Minibinder design against an Fe2OG dioxygenase domain

The target was a bacterial Fe2OG dioxygenase domain-containing protein.

Target sequence: MPDAEVMLLRQLALPGPAEALLQQLIEQIAWRQEEIELWGKRYLQPRLIAWHGDVGRSYRYSGLALEPQPWTPLLQALRHAVETACGDVFNSVLLNYYRNGRDSMGMHSDDEPELGEQPLIASLSLGEPRNLIFKHKRISTLAPVQVPLPSGSLLLMKGDTQRYWKHGIAKSNRPLGPRVNLTFRQIL

Starting binder sequence: SEKERVLEFFRLHEELIKEFEKTGDSEKFLKKFEKLKDKFSGSSELLSKLADKFLDVMEYMSFVFPVEELKELARDMANAMYEEWKRKNQ

In silico complex, binder last:
């Protein structure tokens, strides 16, 4: 992947069995379903989210200020495991809950100004494997790249990855099980 | 003229929309639209912004919507795009 720095750790050392952690997150997190506005119409995004982090680590998306919920003991344990593996620290986590194959994530970049010019992003996946599809923003002849994200895997994205690449998870008609993704970030 | 070139973009855009409505092939539609956008990139700053937004939203929603909803979105956004260009050039 030119213009990208992406690494997949297939299995992170977790503070417990991945299936138990998945179930605990599903039960404990106050999940929300957010809307997106497209040229005057509002659509419900096909996944559930929650946002946790250090007090005061807010950011804006389309004029909305998002205030984080506090870290829970479970999220602290997961943050510690991720920080140990990365050798770096994170002050924010965005959780995405894909209930089944119909839940998805449209093509985008994690390029909000609050993340800086070269964000370090650590993405922990629990549950049903899903393919993350990368597409280059500028080189349209470059084939999209599929990165399967198995349960317990950690995807690291850094350097200019968000500047030059979009990523997403396509919907599926297959009877897929639940997946929770935890995307750890450094909000400046 | 700039106006004539922008109107040519919208004619070609309409042809791509009609093709997509018939075939349902969103990948081919988006690839052709990206080429159309690039061909007209120097014509108008407003047109370039609208075309970039069209592509971004369509690429995002192609992962989310079934094809019939995506066709409807493409048509609605193309209409809104033309109306916004008309409004700002009065």
């Amino acid at each position: 992947m030119p213009d990208a720095e992406v690494m997949l750790l297939r299995q992170l050392a977790l503070p417990g069995p991945a299936e138990a952690l998945l179930q605990q997150l599903i039960e404990q997190i106050a999940w929300r379903q957010e809307e997106i506005e497209l040229w005057g119409k509002r659509y419900l995004q096909p996944r559930l989210i929650a946002w946790h982090g250090d007090v005061g680590r807010s950011y804006r998306y389309s004029g909305l200020a998002l205030e984080p919920q506090p870290w829970t003991p479970l999220l602290q344990a997961l943050r510690h495991a991720v920080e140990t593996a990365c050798g770096d620290v994170f002050n924010s986590v965005l959780l995405n809950y894909y209930r089944n194959g119909r839940d998805s994530m449209g093509m985008h970049s994690d390029d909000e100004p609050e993340l800086g010019e070269q964000p370090l992003i650590a993405s922990l996946s629990l549950g049903e494997p899903r393919n993350l599809i990368f597409k280059h923003k500028r080189i349209s002849t470059l084939a999209p790249v599929q990165v399967p994200l198995p349960s317990g895997s950690l995807l690291l994205m850094k350097g200019d990855t968000q500047r030059y690449w979009k990523h997403g998870i396509a919907k599926s008609n297959r009877p897929l099980g639940p997946r929770v993704n935890l995307t750890f970030r450094q909000i400046l | 003229s700039e106006k004539e070139r922008v109107l040519e973009f919208f004619r070609l855009h309409e042809e791509l929309i009609k093709e997509f409505e018939k075939t349902g092939d969103s990948e081919k539609f988006l690839k052709k639209f990206e080429k159309l956008k690039d061909k007209f990139s120097g014509s108008s700053e407003l047109l370039s912004k609208l075309a970039d937004k069209f592509l971004d939203v369509m690429e995002y929603m192609s992962f989310v919507f079934p094809v019939e909803e995506l066709k409807e979105l493409a048509r609605d956004m193309a209409n809104a795009m033309y109306e916004e260009w008309k409004r700002k050039n009065q």

All structures and binding effects described here were computed, and none was measured experimentally.

Round 1 tested F63Q in the binder's third helix. F63 had packed against target M107, I133, G168, I169 and A170, with backbone hydrogen bonds to S104 and K171. Predicted affinity decreased, and the starting design remained the parent sequence. The variant could not be placed on the target with confidence, so its contacts were unknown. A polar amide was probably a poor substitute for a ring on this largely nonpolar patch.

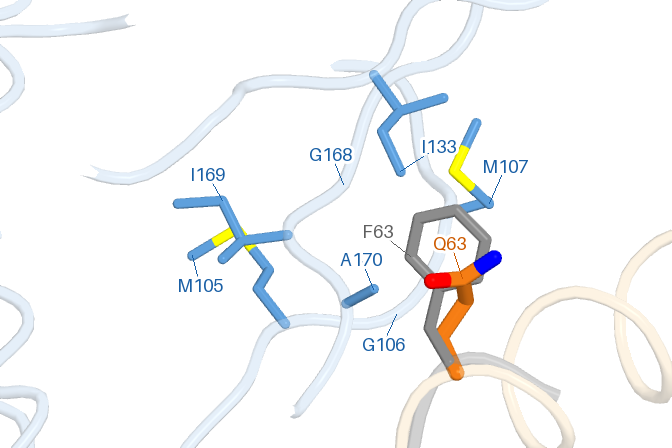
F63Q, with the old side chain in gray, the new one in orange, and target residues including M107, I133 and A170 in blue. The close-ups each come from a single predicted structure, whose polar contacts are dashed; a bond that most other predictions lack is treated as absent in the text.

Round 2 made the swap P66D in the loop after helix 3, where the proline had only grazed target K171. This was predicted to be advantageous, and D66 joined the parent sequence. The aspartate formed salt bridges with target R102 and K171, so the likely benefit was a negative charge beside two basic side chains. The backbone hydrogen bond to K171 also shifted from binder F65 to V64, and binder L50 and M61 picked up target W39 and Y43, respectively.

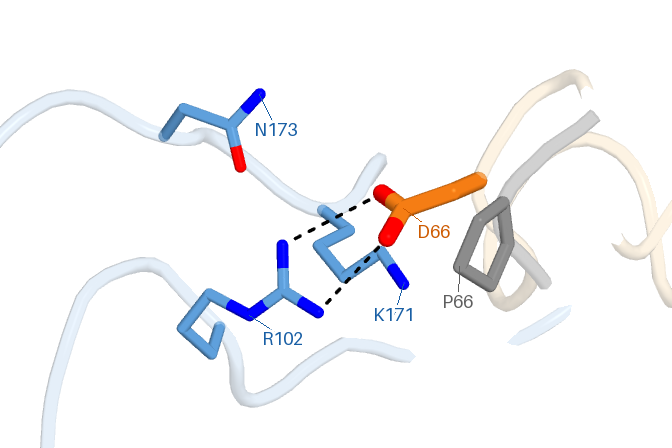
P66D with target R102, K171 and N173.

Round 3 combined F54R, Y60H and F63Y in helix 3. F54 had lightly touched target W39, Y60 had rested on I36, L38 and G106, and F63 had covered the patch around M107. The combination was predicted to be damaging and was dropped. R54 packed on W39, but H60 lost I36 and L38 while hydrogen bonding to the M107 backbone, and Y63 lost S104, G168 and I169. The salt bridge from binder D56 to target K166 also disappeared. Reduced nonpolar packing was a plausible cause, though no single swap could be blamed.

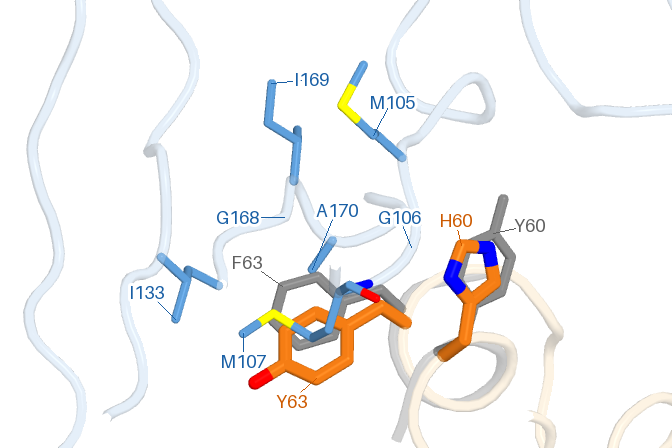
F63Y and Y60H with target residues including G106, M107, I133 and A170.

In round 4, F63Q was joined by E59D and by D76N in helix 4. F63 had occupied its usual patch, E59 had formed salt bridges with target K135 and K166, and D76 had made marginal contact with K41. Predicted affinity fell, leaving the parent sequence unchanged. D59 kept both salt bridges, and N76 stayed peripheral. Q63 retained the backbone hydrogen bonds and packing on M107 and A170, but missed I133, G168 and I169. Together with round 1, this made the glutamine the likeliest culprit.

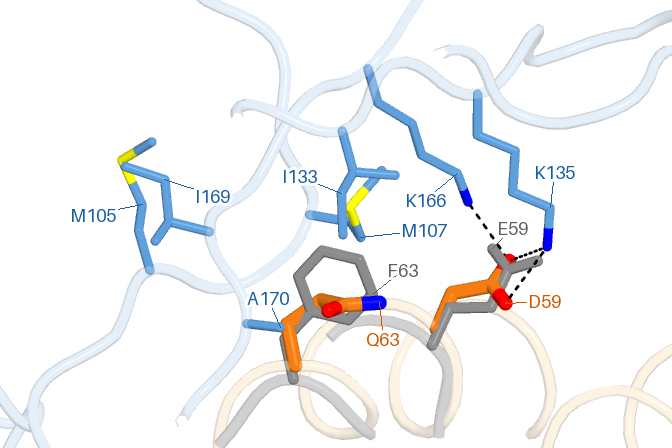
F63Q and E59D with target residues including M107, I133, K135 and K166.

Round 5 introduced F65L at a loop position that packed against target Y43. Predicted affinity increased, and L65 was carried forward. The leucine still rested on Y43, so an aromatic partner was apparently unnecessary. Binder E59, Y60 and F63 gained packing on target K135, H108 and M105, respectively, while L50 and M81 left W39 and F63 lost its backbone bond to K171. The smaller side chain may have let the helix settle differently, but these mixed changes did not clearly explain the gain.

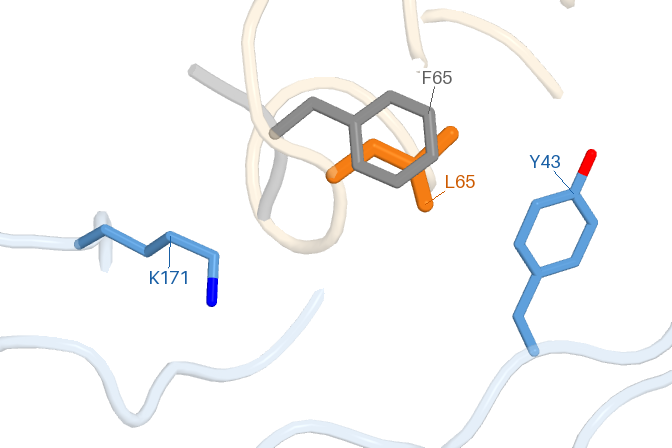
F65L with target Y43 and K171.

Round 6 brought together M61L, F63L and L73R. M61 had packed on target L38 and Y43, F63 on M105 and the patch around M107, and L73, in helix 4, had scarcely reached Y43. The set was predicted to be advantageous, and all three swaps entered the parent sequence. L61 kept the methionine's partners. L63 packed on G106, M107, G168 and A170 and recovered the backbone bond to K171, although it lost M105, I133 and I169. R73 lay against target K41 and Y43, where its long side chain may have supplied enough packing to offset the nearby like charge. Binder L50 and M81 also returned to W39. This round alone could not apportion the credit.

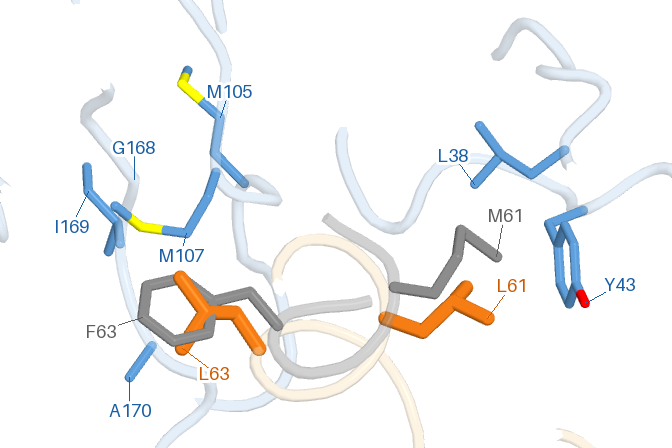
F63L and M61L with target residues including L38, Y43, M107 and A170.

Round 7 tried S26A in helix 2, S43A in a loop and A80E in helix 4. Neither serine had lasting contact with the target, and A80 had only brushed W39. The swaps were predicted to be tolerated, with no clear gain, and were not kept. Both new alanines stayed out of the interface. E80 packed on W39, but a charged side chain probably had little to offer that ring.

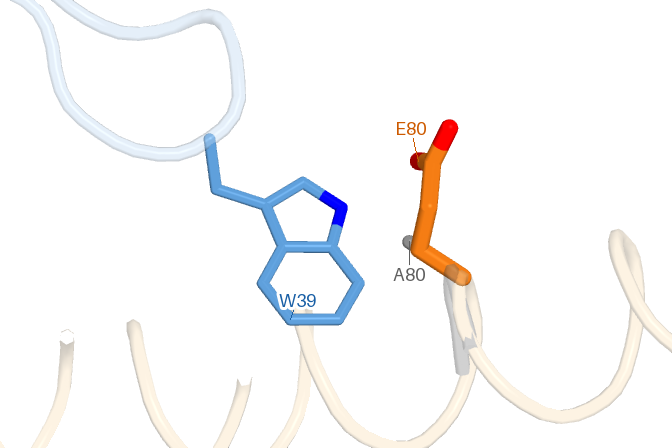
A80E with target W39.

Round 8 took A80E alone, again replacing the alanine at the edge of target W39. Predicted affinity was essentially unchanged, so the parent sequence stood. This time E80 hardly touched W39, suggesting that its earlier packing was loose. Binder L63 gained target I133, while L50 lost W39 and both L63 and D66 lost their polar links to K171, all without a clear net effect.

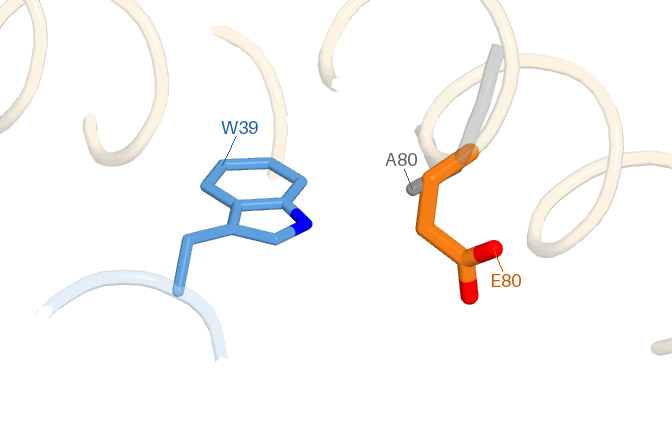
A80E on its own, with target W39.

Round 9 grouped A78S, N79K and A80E in helix 4. Of the old residues, only A80 had reached the target, with its faint contact on W39. The group was predicted to be neutral and was set aside. S78 and K79 found no stable partners, E80 leaned on W39, and binder R73 lost its packing on target Y43. This stretch seemed to accept polar side chains because it lay at or beyond the rim of the interface.

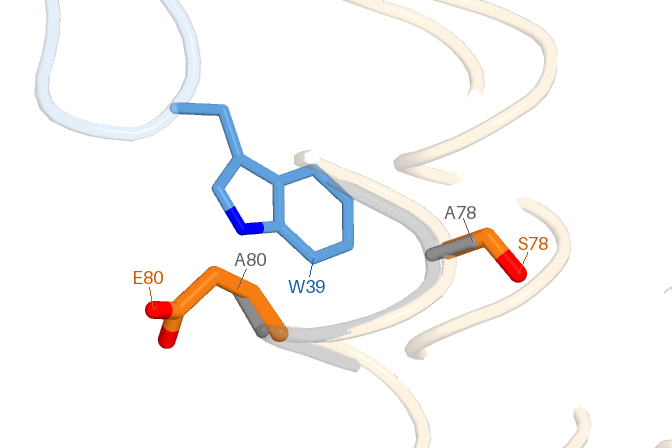
A80E and A78S with target W39.

Round 10 examined A78S by itself, at a position with no persistent target contact. Predicted affinity held level, and the alanine was retained. The serine likewise touched nothing steadily and the interface stayed the same, as expected for a small change away from the binding face.

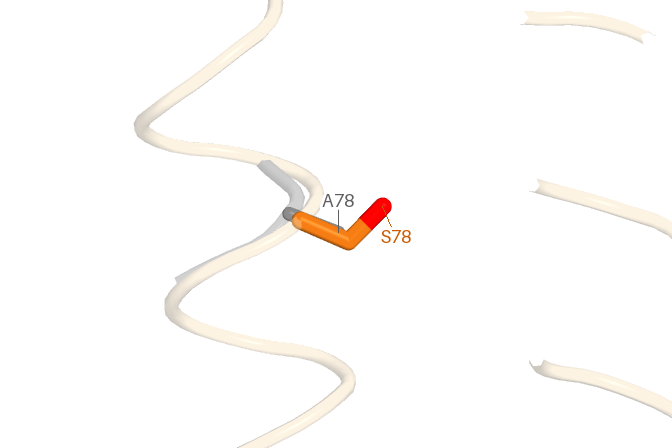
A78S, with no target residue near enough to draw.

The swap in round 11 was F40Y in helix 2, where the phenylalanine had made no regular contact with the target. It was predicted to be tolerated but was not adopted. Y40 also stayed clear, presumably leaving its hydroxyl without a target partner. Binder L63 gained target I133 and lost its backbone bond to K171.

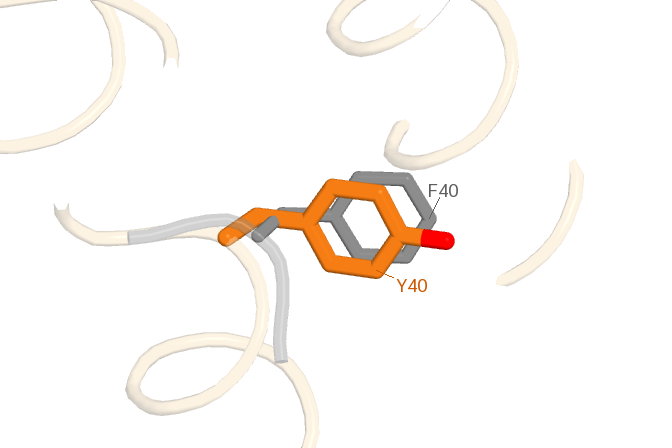
F40Y, with no target residue within drawing range.

Round 12 applied S62A to a helix 3 residue that sat between interface positions but had no steady contact of its own. Predicted affinity barely moved, and the parent sequence kept S62. A62 made no lasting contact either. The backbone bond from binder L63 to target K171 vanished again, and its absence from several neutral variants suggested that it mattered little.

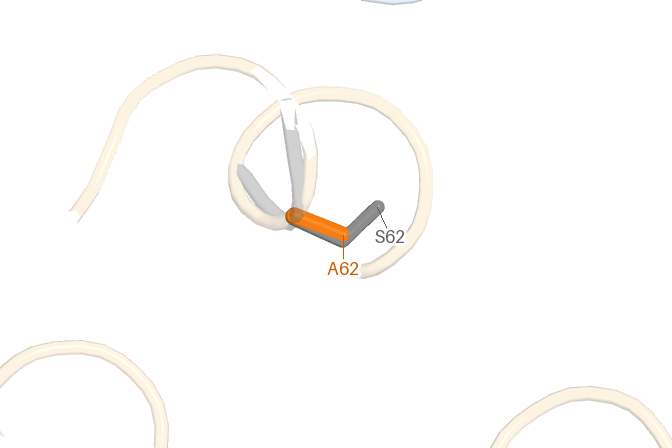
S62A, with no target residue close enough to show.

Round 13 combined L50F in helix 3 with E69M and R73I in helix 4. L50 had packed on target W39, E69 had no consistent partner, and R73 had lain against K41 and Y43. Predicted affinity decreased, and the swaps were discarded. Neither F50 nor M69 held a target contact, and I73 kept K41 but missed Y43. Binder V57 also lost target L38. A new salt bridge from binder D76 to K41 apparently could not make up for the thinner packing, though the swaps' effects could not be separated.

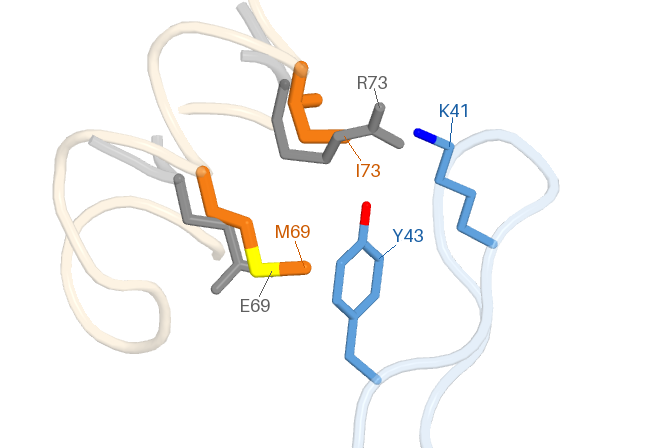
R73I and E69M with target K41 and Y43.

Round 14 made the single reversion R73L, removing the arginine that packed on target K41 and Y43. This was predicted to be strongly damaging, so R73 stayed. L73 merely skimmed Y43, binder L50 lost target W39, and L63 lost its backbone bond to K171. The result isolated the arginine as important alongside L61 and L63, despite its proximity to a lysine. Its reach probably helped, although round 9 had lost the Y43 contact without penalty, so the contacts did not fully explain the drop.

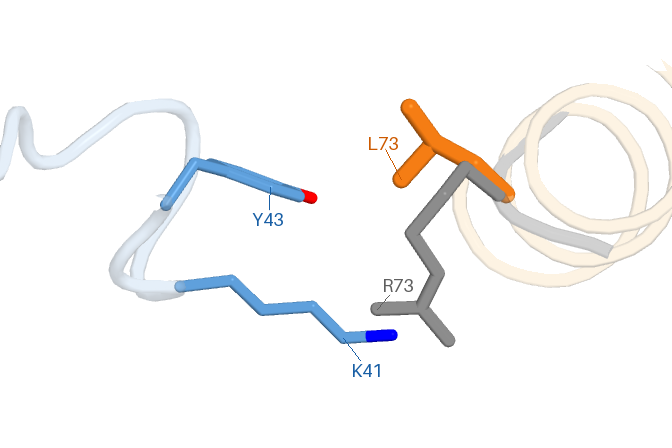
R73L with target K41 and Y43.

Round 15 tested F54V, D56R and L63V in helix 3. F54 had packed on target W39, D56 had formed a salt bridge with K166, and L63 had covered G106, M107, G168 and A170. Predicted affinity dropped sharply, and the parent sequence was retained. No reliable bound arrangement emerged. Plausible causes included a positive charge facing K166 and the shorter reach and poorer helix propensity of valine, but none was tested alone.

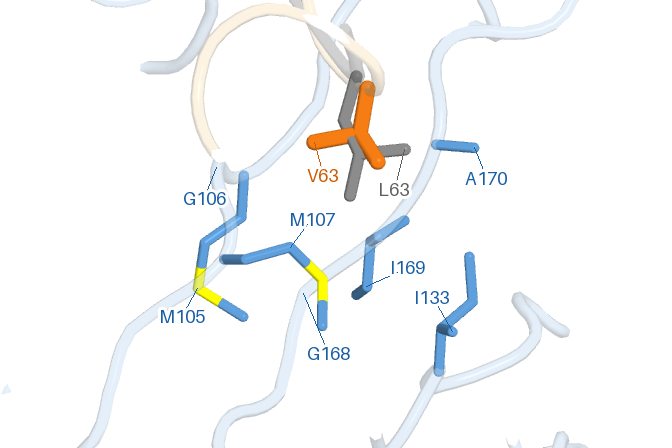
L63V with target residues including G106, M107, G168 and A170.

The best design overall came from round 6 and carried M61L, F63L, F65L, P66D and L73R. Its predicted affinity was far higher than that of the starting design, and its interface was modelled with confidence.

Final binder sequence: SEKERVLEFFRLHEELIKEFEKTGDSEKFLKKFEKLKDKFSGSSELLSKLADKFLDVMEYLSLVLDVEELKERARDMANAMYEEWKRKNQ

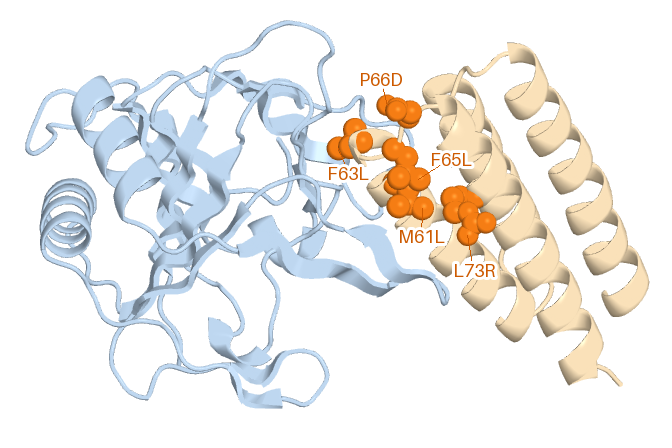
The final complex, with the target in pale blue, the binder in pale orange and the side chains that differ from the start as orange spheres.

Overall, the predictions favored nonpolar packing flanked by acidic residues. Binder position 63 suited leucine or phenylalanine against the target's M107 patch. Binder V57, Y60, L61, V64 and L65 covered target I36, L38, Y43 and P46, with leucine preferred to phenylalanine at 65. Binder L50, K53, F54, M77 and M81 surrounded target W39. Acidic side chains at binder 34, 56, 59 and 66 matched target K135, K166 and K171, and position 73 favored arginine beside target K41 and Y43.

The predictions argued against glutamine at binder 63 and a return to leucine at 73. Tyrosine or valine at 63, histidine at 60, arginine at 56, isoleucine at 73, phenylalanine at 50 and the swaps at 54 were also suspect, though tested only in combinations. The swaps tried at binder 26, 40, 43, 62 and 78 to 80 offered no predicted gain.